Mutating a minibinder against bacteriophage lambda NinG

The target is the bacteriophage lambda NinG protein: MTQRAVNDICRETELAEGLGCISCGTKTAFAWHAGHYRTTAAAGHLRFTRFNIHLQCDVCNVYKSGNIEAYRTALVERYGEAAVLALENNNTPHRWTVEELKEIRLAALADLRALKKLEAA

The starting binder, our first baseline: MKLTKEEKEKELFIRKGLIHLRVKGRLSPENPEEKDWARKRILSVLSEEERSKVAPILLGMNFEEDPEDVFKEIKEKLGL

Co-folded model of the target and the binder:
Amino acid sequence: MTQRAVNDICRETELAEGLGCISCGTKTAFAWHAGHYRTTAAAGHLRFTRFNIHLQCDVCNVYKSGNIEAYRTALVERYGEAAVLALENNNTPHRWTVEELKEIRLAALADLRALKKLEAA
Amino acid sequence: MKLTKEEKEKELFIRKGLIHLRVKGRLSPENPEEKDWARKRILSVLSEEERSKVAPILLGMNFEEDPEDVFKEIKEKLGL
């Protein structure tokens, strides 16, 4: 529930700004995903971190298993290598409380509604 | 009070950018690079004069505040 709301707002904000797949750059895809740079299984503490989540086409996210090499190159171009290295080396554990999850979910849903209103106008 | 096509597109870009900036501020608070990137995108559609007036608003943005209220503040600062 919280992960879906976060994935949705991350995906939809990048689509709304005309950005393409973080990995391959395509602006046309059969399906659009919120691709995690570090997987939830490997890095559960980063599962709600915006920096870890970007727009990906279905080809890159599913059929190329995230296309991580191209993903990284794009992140370095966008934010600088130091920021990407910090993400890659961030192994600080975090235990998600029910209160944190609710606050994150409600904020993400509110932003998603606001974005959808702007697009409908 | 009729906006031109270009003015409508500029306002929409700013409003979407403010939502995006809020998302980054709340979900990546430790990463200034993402917020800076989002601020630069918003400022990119503004003149140099407008940027000097709006940049402080973006730098001081309260991410608990409704982005539409921030947009209203921006319009007031620009005299719109």

All structures and binding effects here are computed predictions, not laboratory measurements.

Problem. Binder W37, in helix 2, rests against target L19, R78 and Y79. Is the W37F mutant predicted to bind worse than the baseline?

Solution. No, it is about equivalent, and the baseline stays. F37 meets the same residues, suggesting that a smaller aromatic ring suffices.

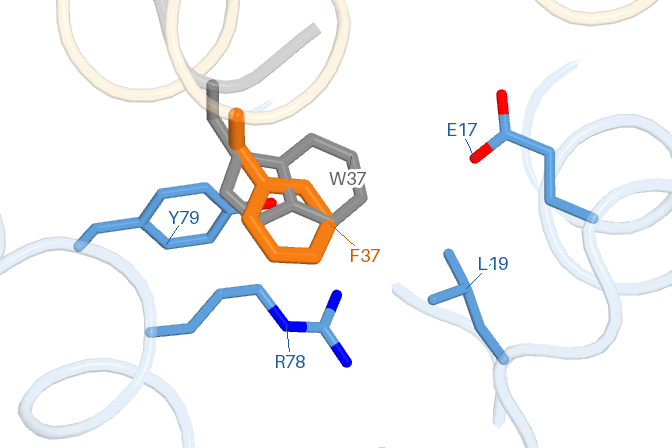
W37F beside target E17, L19, R78 and Y79, with the old side chain gray, the new orange and target residues blue. Throughout, dashed lines are the polar contacts of just the one model drawn; a bond that most other predictions lack is treated as absent in the text.

Problem. Binder loop residue S28 hydrogen-bonds to the backbone of target R50 and F51. Judge S28G: does predicted binding drop?

Solution. No, it holds steady, and S28 stays. Glycine loses those bonds, but a new salt bridge from binder R26 to target D111 may compensate.

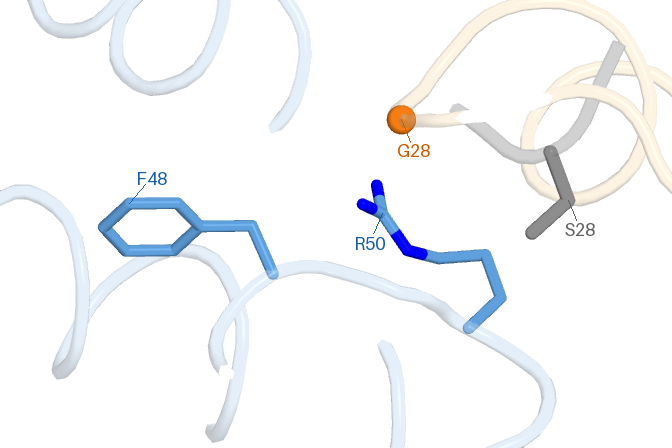
S28G near target F48 and R50, with the old binder overlaid on the new pose.

Problem. In binder helix 1, R22 pairs with target D111, V23 contacts target I9, R50 and D111, and K24 bonds to target Y79. In helix 2, E34 contacts target R50, F51 and Y79. Would discarding R22P/V23R/K24I/E34D mean missing a better predicted binder?

Solution. No, discard it; predicted binding declines sharply. No reliable pose emerges. Proline may disrupt the helix, though no mutation can be blamed individually.

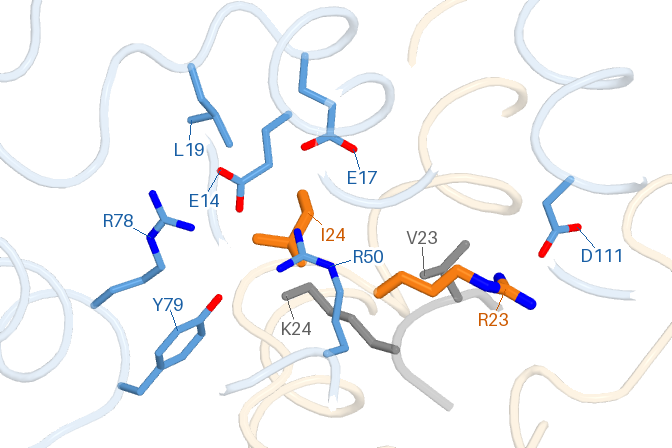
V23R and K24I overlaid on the earlier pose, near target R50, Y79 and D111.

Problem. Binder K16 (helix 1) bonds to target A16, loop R26 grazes target A107, and E34 and R41 (helix 2) bond to target F51 and E17, respectively. Is K16E/R26F/E34D/R41Y expected to bind worse than the baseline?

Solution. Yes, far worse, with no dependable pose. Losing three positive charges may be costly near acidic target E17 and D111.

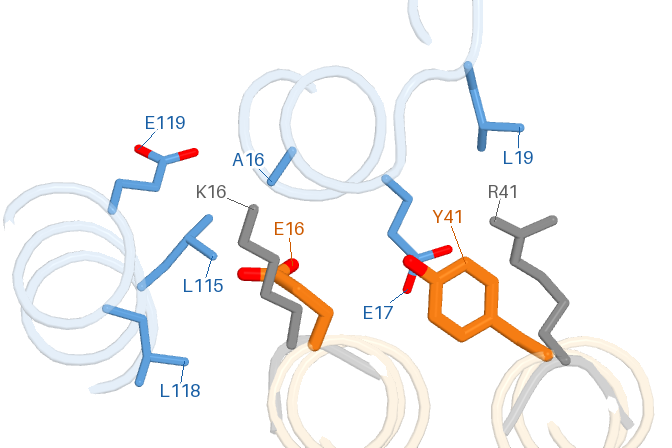
K16E and R41Y overlaid on the earlier pose, near target A16, E17 and L19.

Problem. Binder loop residue R26 only brushes target A107. Weaker or stronger in prediction: the binder with R26K?

Solution. Neither, so R26 stays. Lysine keeps the charge and the faint contact, probably explaining the similar result.

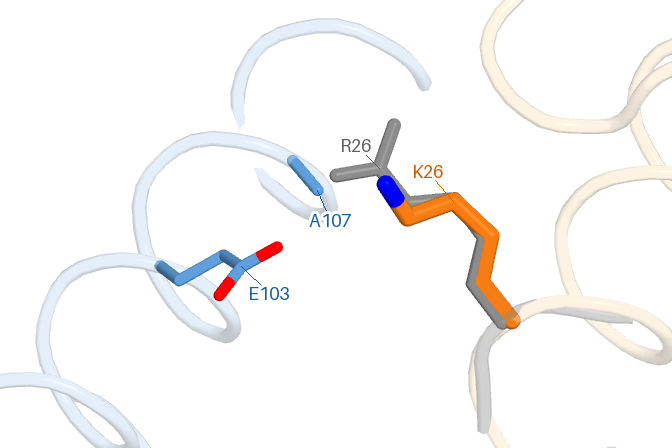
R26K near target E103 and A107.

Problem. Binder loop residue N31 lies against target F51. With N31P, would you predict a stronger or weaker binder?

Solution. Stronger, and this becomes the baseline. P31 still meets target F51. The backbones of binder V23 and R26 gain hydrogen bonds to target R50, and binder R26 also bonds to target A107, while binder H20 and K24 each lose a bond. Proline's rigid ring may hold the loop in a favorable shape.

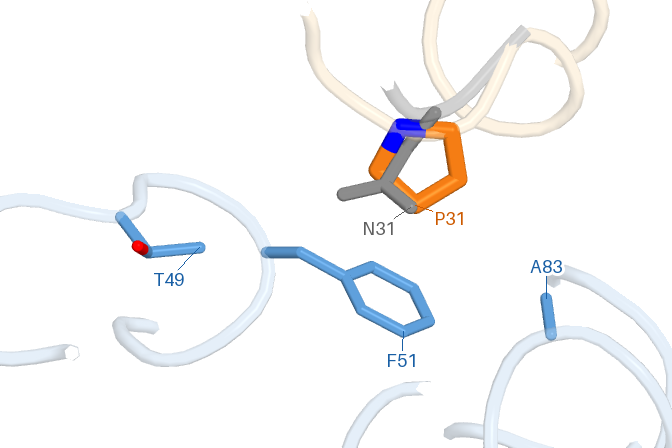
N31P near target T49, F51 and A83.

Problem. In binder helix 1, L12 grazes target L118 and K16 bonds to target A16. In the loop, R26 engages target R50, A107 and D111, while E30 engages target T49, R50 and F51. Is L12A/K16A/R26N/E30D predicted to bind worse than the baseline?

Solution. Yes, much worse, and its placement is uncertain. The shorter loop side chains may fail to keep the salt bridges to target D111 and R50, although the alanines could also contribute.

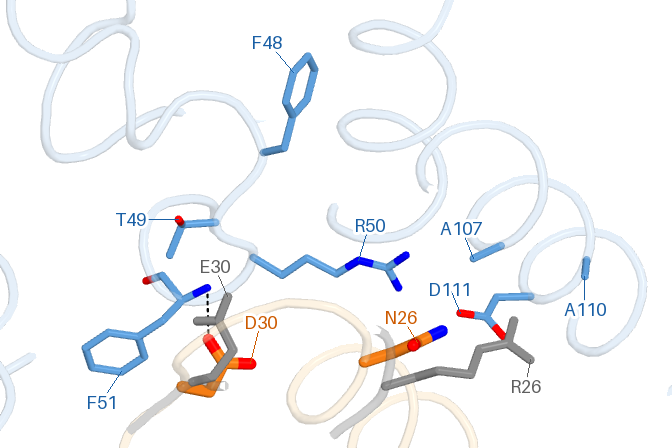
E30D and R26N near target R50, F51, A107 and D111.

Problem. Binder loop residue S28 now bonds to target R50 through its own backbone. Judge S28G on this baseline: does predicted binding drop?

Solution. No, it holds steady, and the baseline is unchanged. G28 hardly reaches target R50, so serine again appears dispensable.

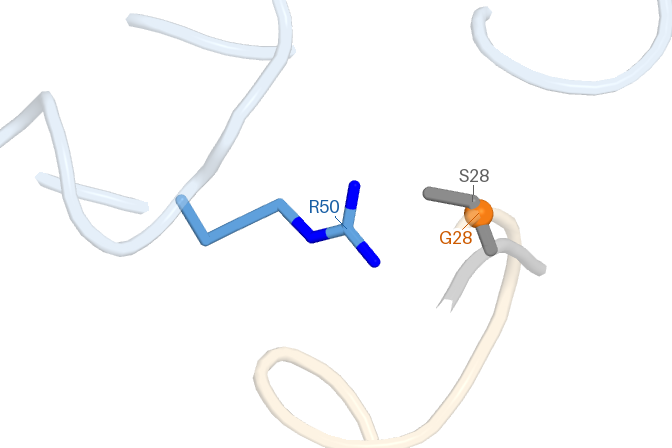
S28G beside target R50.

Problem. Binder R15, in helix 1, leans on target L118. Would dropping R15A mean missing a better predicted binder?

Solution. No, drop it; predicted binding falls steeply, leaving no trustworthy pose. Alanine is probably too short to cover the leucine, and it also removes a charge.

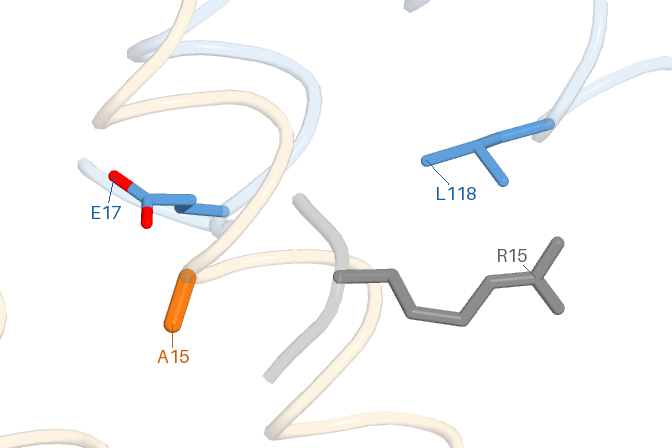
R15A overlaid on the earlier pose, near target E17 and L118.

Problem. Binder K24, in helix 1, lightly touches target R50, H54 and Y79. Is K24I expected to bind worse than the baseline?

Solution. Yes, worse. I24 skims only target R50, and binder V23 and R26 lose their backbone bonds to that arginine. A branched, nonpolar side chain may unsettle the adjoining loop.

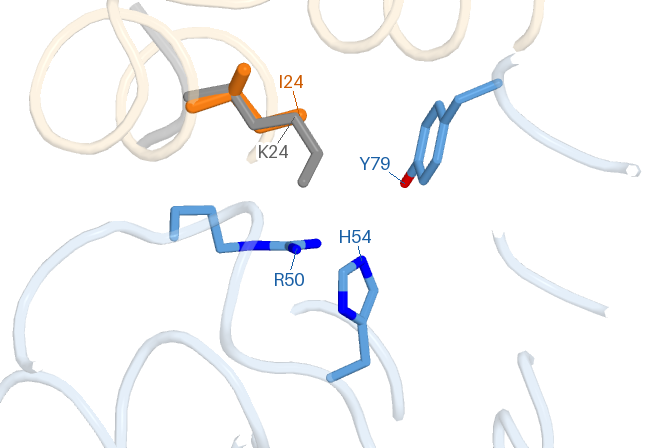
K24I near target R50, H54 and Y79.

Problem. Binder H20, in helix 1, sits against target T13 and E17, hydrogen-bonding to the latter. Weaker or stronger in prediction: the binder with H20Q?

Solution. Weaker. Q20 bonds to target T13, E17 and R50, but binder V23 and R26 lose their backbone bonds to target R50, and binder I19 loses its packing with target L118. In this setting, local gains seem outweighed by losses elsewhere.

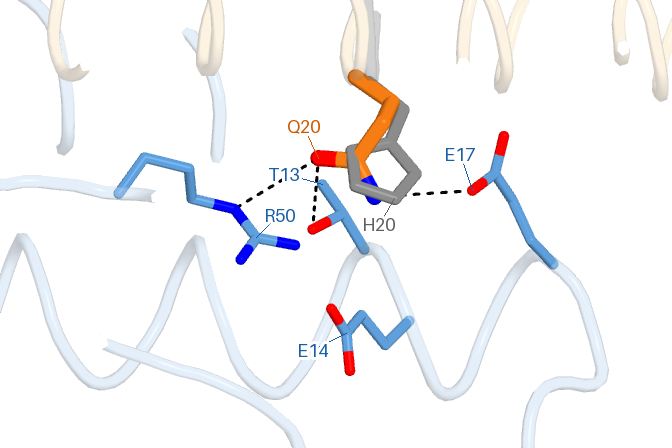
H20Q near target T13, E14, E17 and R50.

Problem. Binder P31 touches target F51, while binder E11 (helix 1), G60 (helix 3) and M61 (a loop) make no lasting target contact. With E11L/P31N/G60E/M61F, would you predict a stronger or weaker binder?

Solution. Weaker. N31 still meets target F51, but the backbone bonds from binder V23 and R26 to target R50 vanish. This fits proline shaping the loop, though the other mutations may matter too.

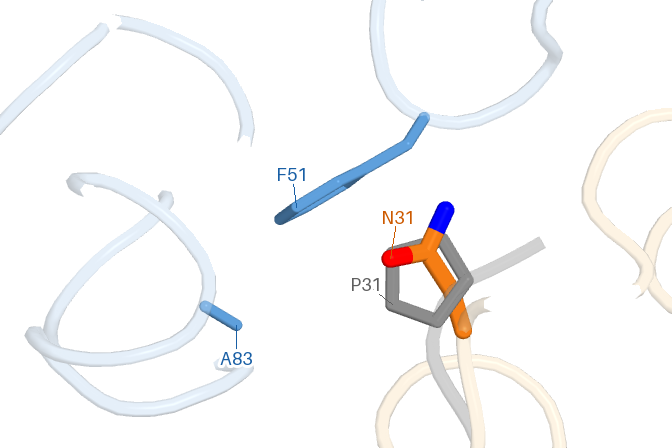
P31N near target F51 and A83.

Problem. Binder R15 lies against target L118 from helix 1. Is R15H predicted to bind worse than the baseline?

Solution. Yes, it is worse. H15 keeps that contact, but binder R26 loses its bond to target A107, and binder E30 its packing with target T49. Taken with R15A, this suggests that histidine only partly replaces arginine's reach or charge.

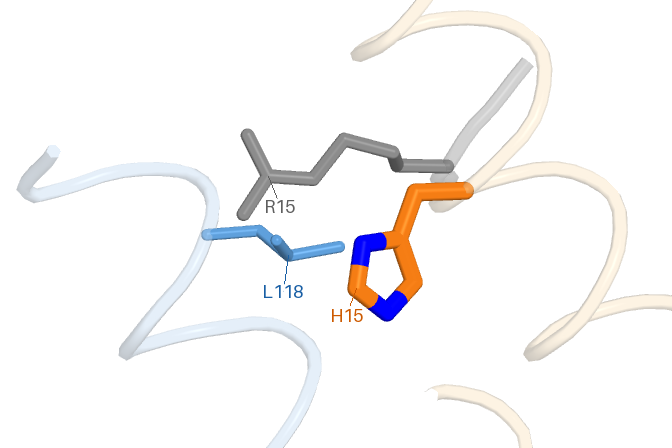
R15H beside target L118.

Problem. Binder loop residues R26, S28 and E30 all bond to target R50. Binder R26 also pairs with target D111, and binder R41 with target E17. Judge R26K/S28T/E30R/R41Y: does predicted binding drop?

Solution. Yes, it drops sharply, and no convincing pose remains. E30R puts a positive charge beside target R50, a plausible cause that this combination cannot isolate.

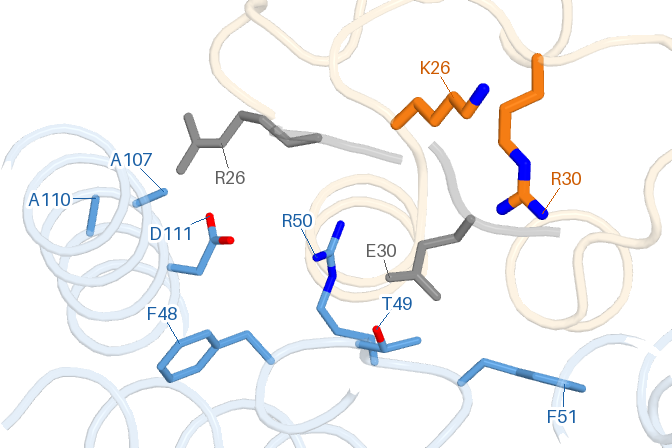
E30R and R26K overlaid on the earlier pose, near target R50, F51 and D111.

Problem. Binder V23 contacts target I9, R50 and D111, binder K24 grazes target R50, binder E30 forms a salt bridge with that arginine, and binder W37 covers target L19, R78 and Y79. Would discarding V23A/K24I/E30M/W37F mean missing a better predicted binder?

Solution. No, discard it; predicted binding declines. F37 keeps its partners and I24 leans on target R50, but A23 makes only faint contact. M30 rests against target R50 and F51 without glutamate's salt bridge or hydrogen bonds. These losses may contribute, though K24I is already unfavorable alone.

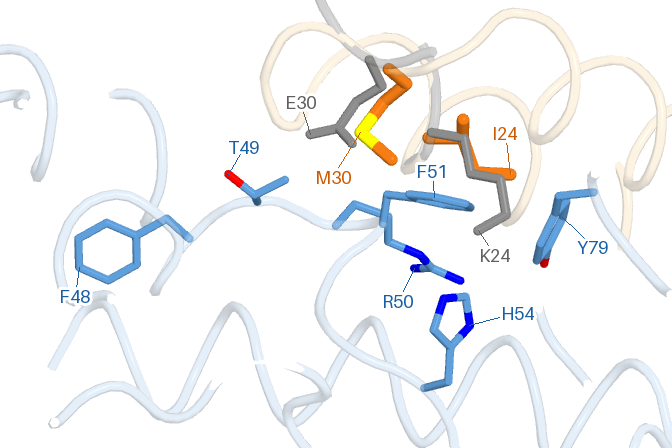
E30M and K24I near target R50, F51, H54 and Y79.

Problem. Binder H20 contacts target T13 and E17, and binder S28 bonds to target R50. In binder helix 2, E34 contacts target F51 and Y79, while A38 has no regular target partner. Is H20Q/S28G/E34Q/A38V expected to bind worse than the baseline?

Solution. No, it is better and becomes the baseline. Q20 hydrogen-bonds to target T13 and E17, Q34 keeps glutamate's contacts, G28 brushes target R50, and V38 stays off the interface. Binder K24 gains a salt bridge to target E14, while binder R41 loses its bridge to target E17. Since H20Q alone is unfavorable and S28G neutral, the gain probably involves E34Q, A38V or an interplay among the mutations.

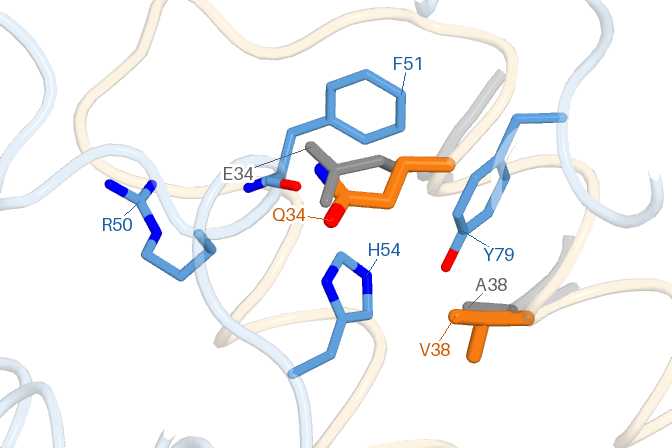
E34Q and A38V near target R50, F51, H54 and Y79.

Problem. In binder helix 1, G17 skims target E17, I19 nestles against target A114, L115 and L118, and R22 pairs with target D111. Binder P31 meets target F51. Weaker or stronger in prediction: the binder with G17I/I19W/R22I/P31V?

Solution. Much weaker, with no reliable placement. Crowding from bulkier side chains, a lost salt bridge and a looser loop are all possible causes.

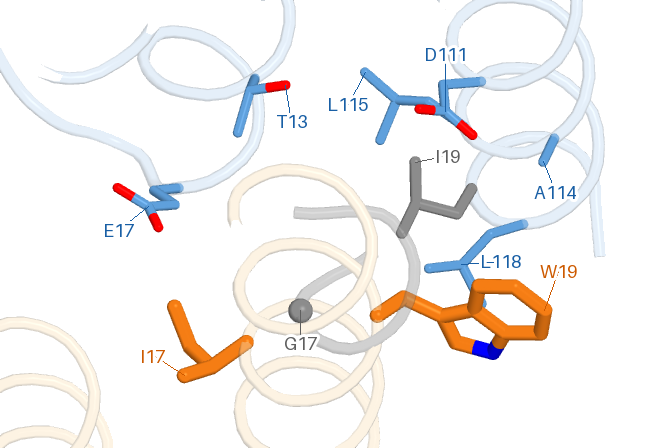
I19W and G17I near target E17, A114, L115 and L118.

Problem. Binder L12 touches target L118, and binder R26 engages target R50, A107 and D111. Binder P31 meets target F51, and binder E33 (helix 2) meets target Y79 and A83. With L12V/R26M/P31W/E33T, would you predict a stronger or weaker binder?

Solution. Far weaker, and the pose is unresolved. Losing both arginine's polar contacts and proline's rigidity may undo the loop, but the individual effects are unknown.

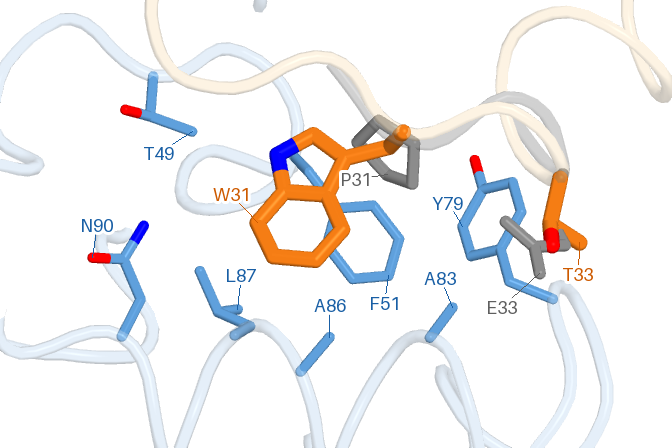
P31W and E33T near target T49, F51, Y79 and A83.

The best design carries H20Q, S28G, N31P, E34Q and A38V, and is predicted to bind far better than the start: MKLTKEEKEKELFIRKGLIQLRVKGRLGPEPPEQKDWVRKRILSVLSEEERSKVAPILLGMNFEEDPEDVFKEIKEKLGL

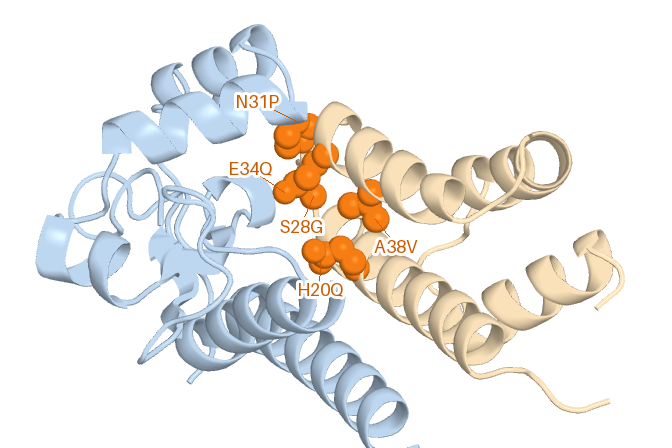
The final complex, with the target pale blue, the binder pale orange and side chains that differ from the start as orange spheres.

Along binder helix 1, the predictions favor nonpolar I19 against target A114, L115 and L118, long R15 over target L118, and V23 against target I9. Positive R22 and K24 face target D111 and E14. Polar Q20 bonds to target T13 and E17, but is favored only alongside its companion mutations.

In the binder loop, they favor rigid P31 against target F51, positive R26 facing target D111, and negative E30 and nearby backbone groups around target R50. In binder helix 2, Q34 bonds to target F51, R41 bonds to the backbone of target E17, and an aromatic residue at 37 covers target L19, R78 and Y79.

The predictions disfavor shortening binder R15 or putting isoleucine at 24. Less certainly, since the evidence comes from combined mutations, they disfavor replacing binder P31, removing the charges at 22, 26 or 30, and adding proline or bulk to the contact face of helix 1.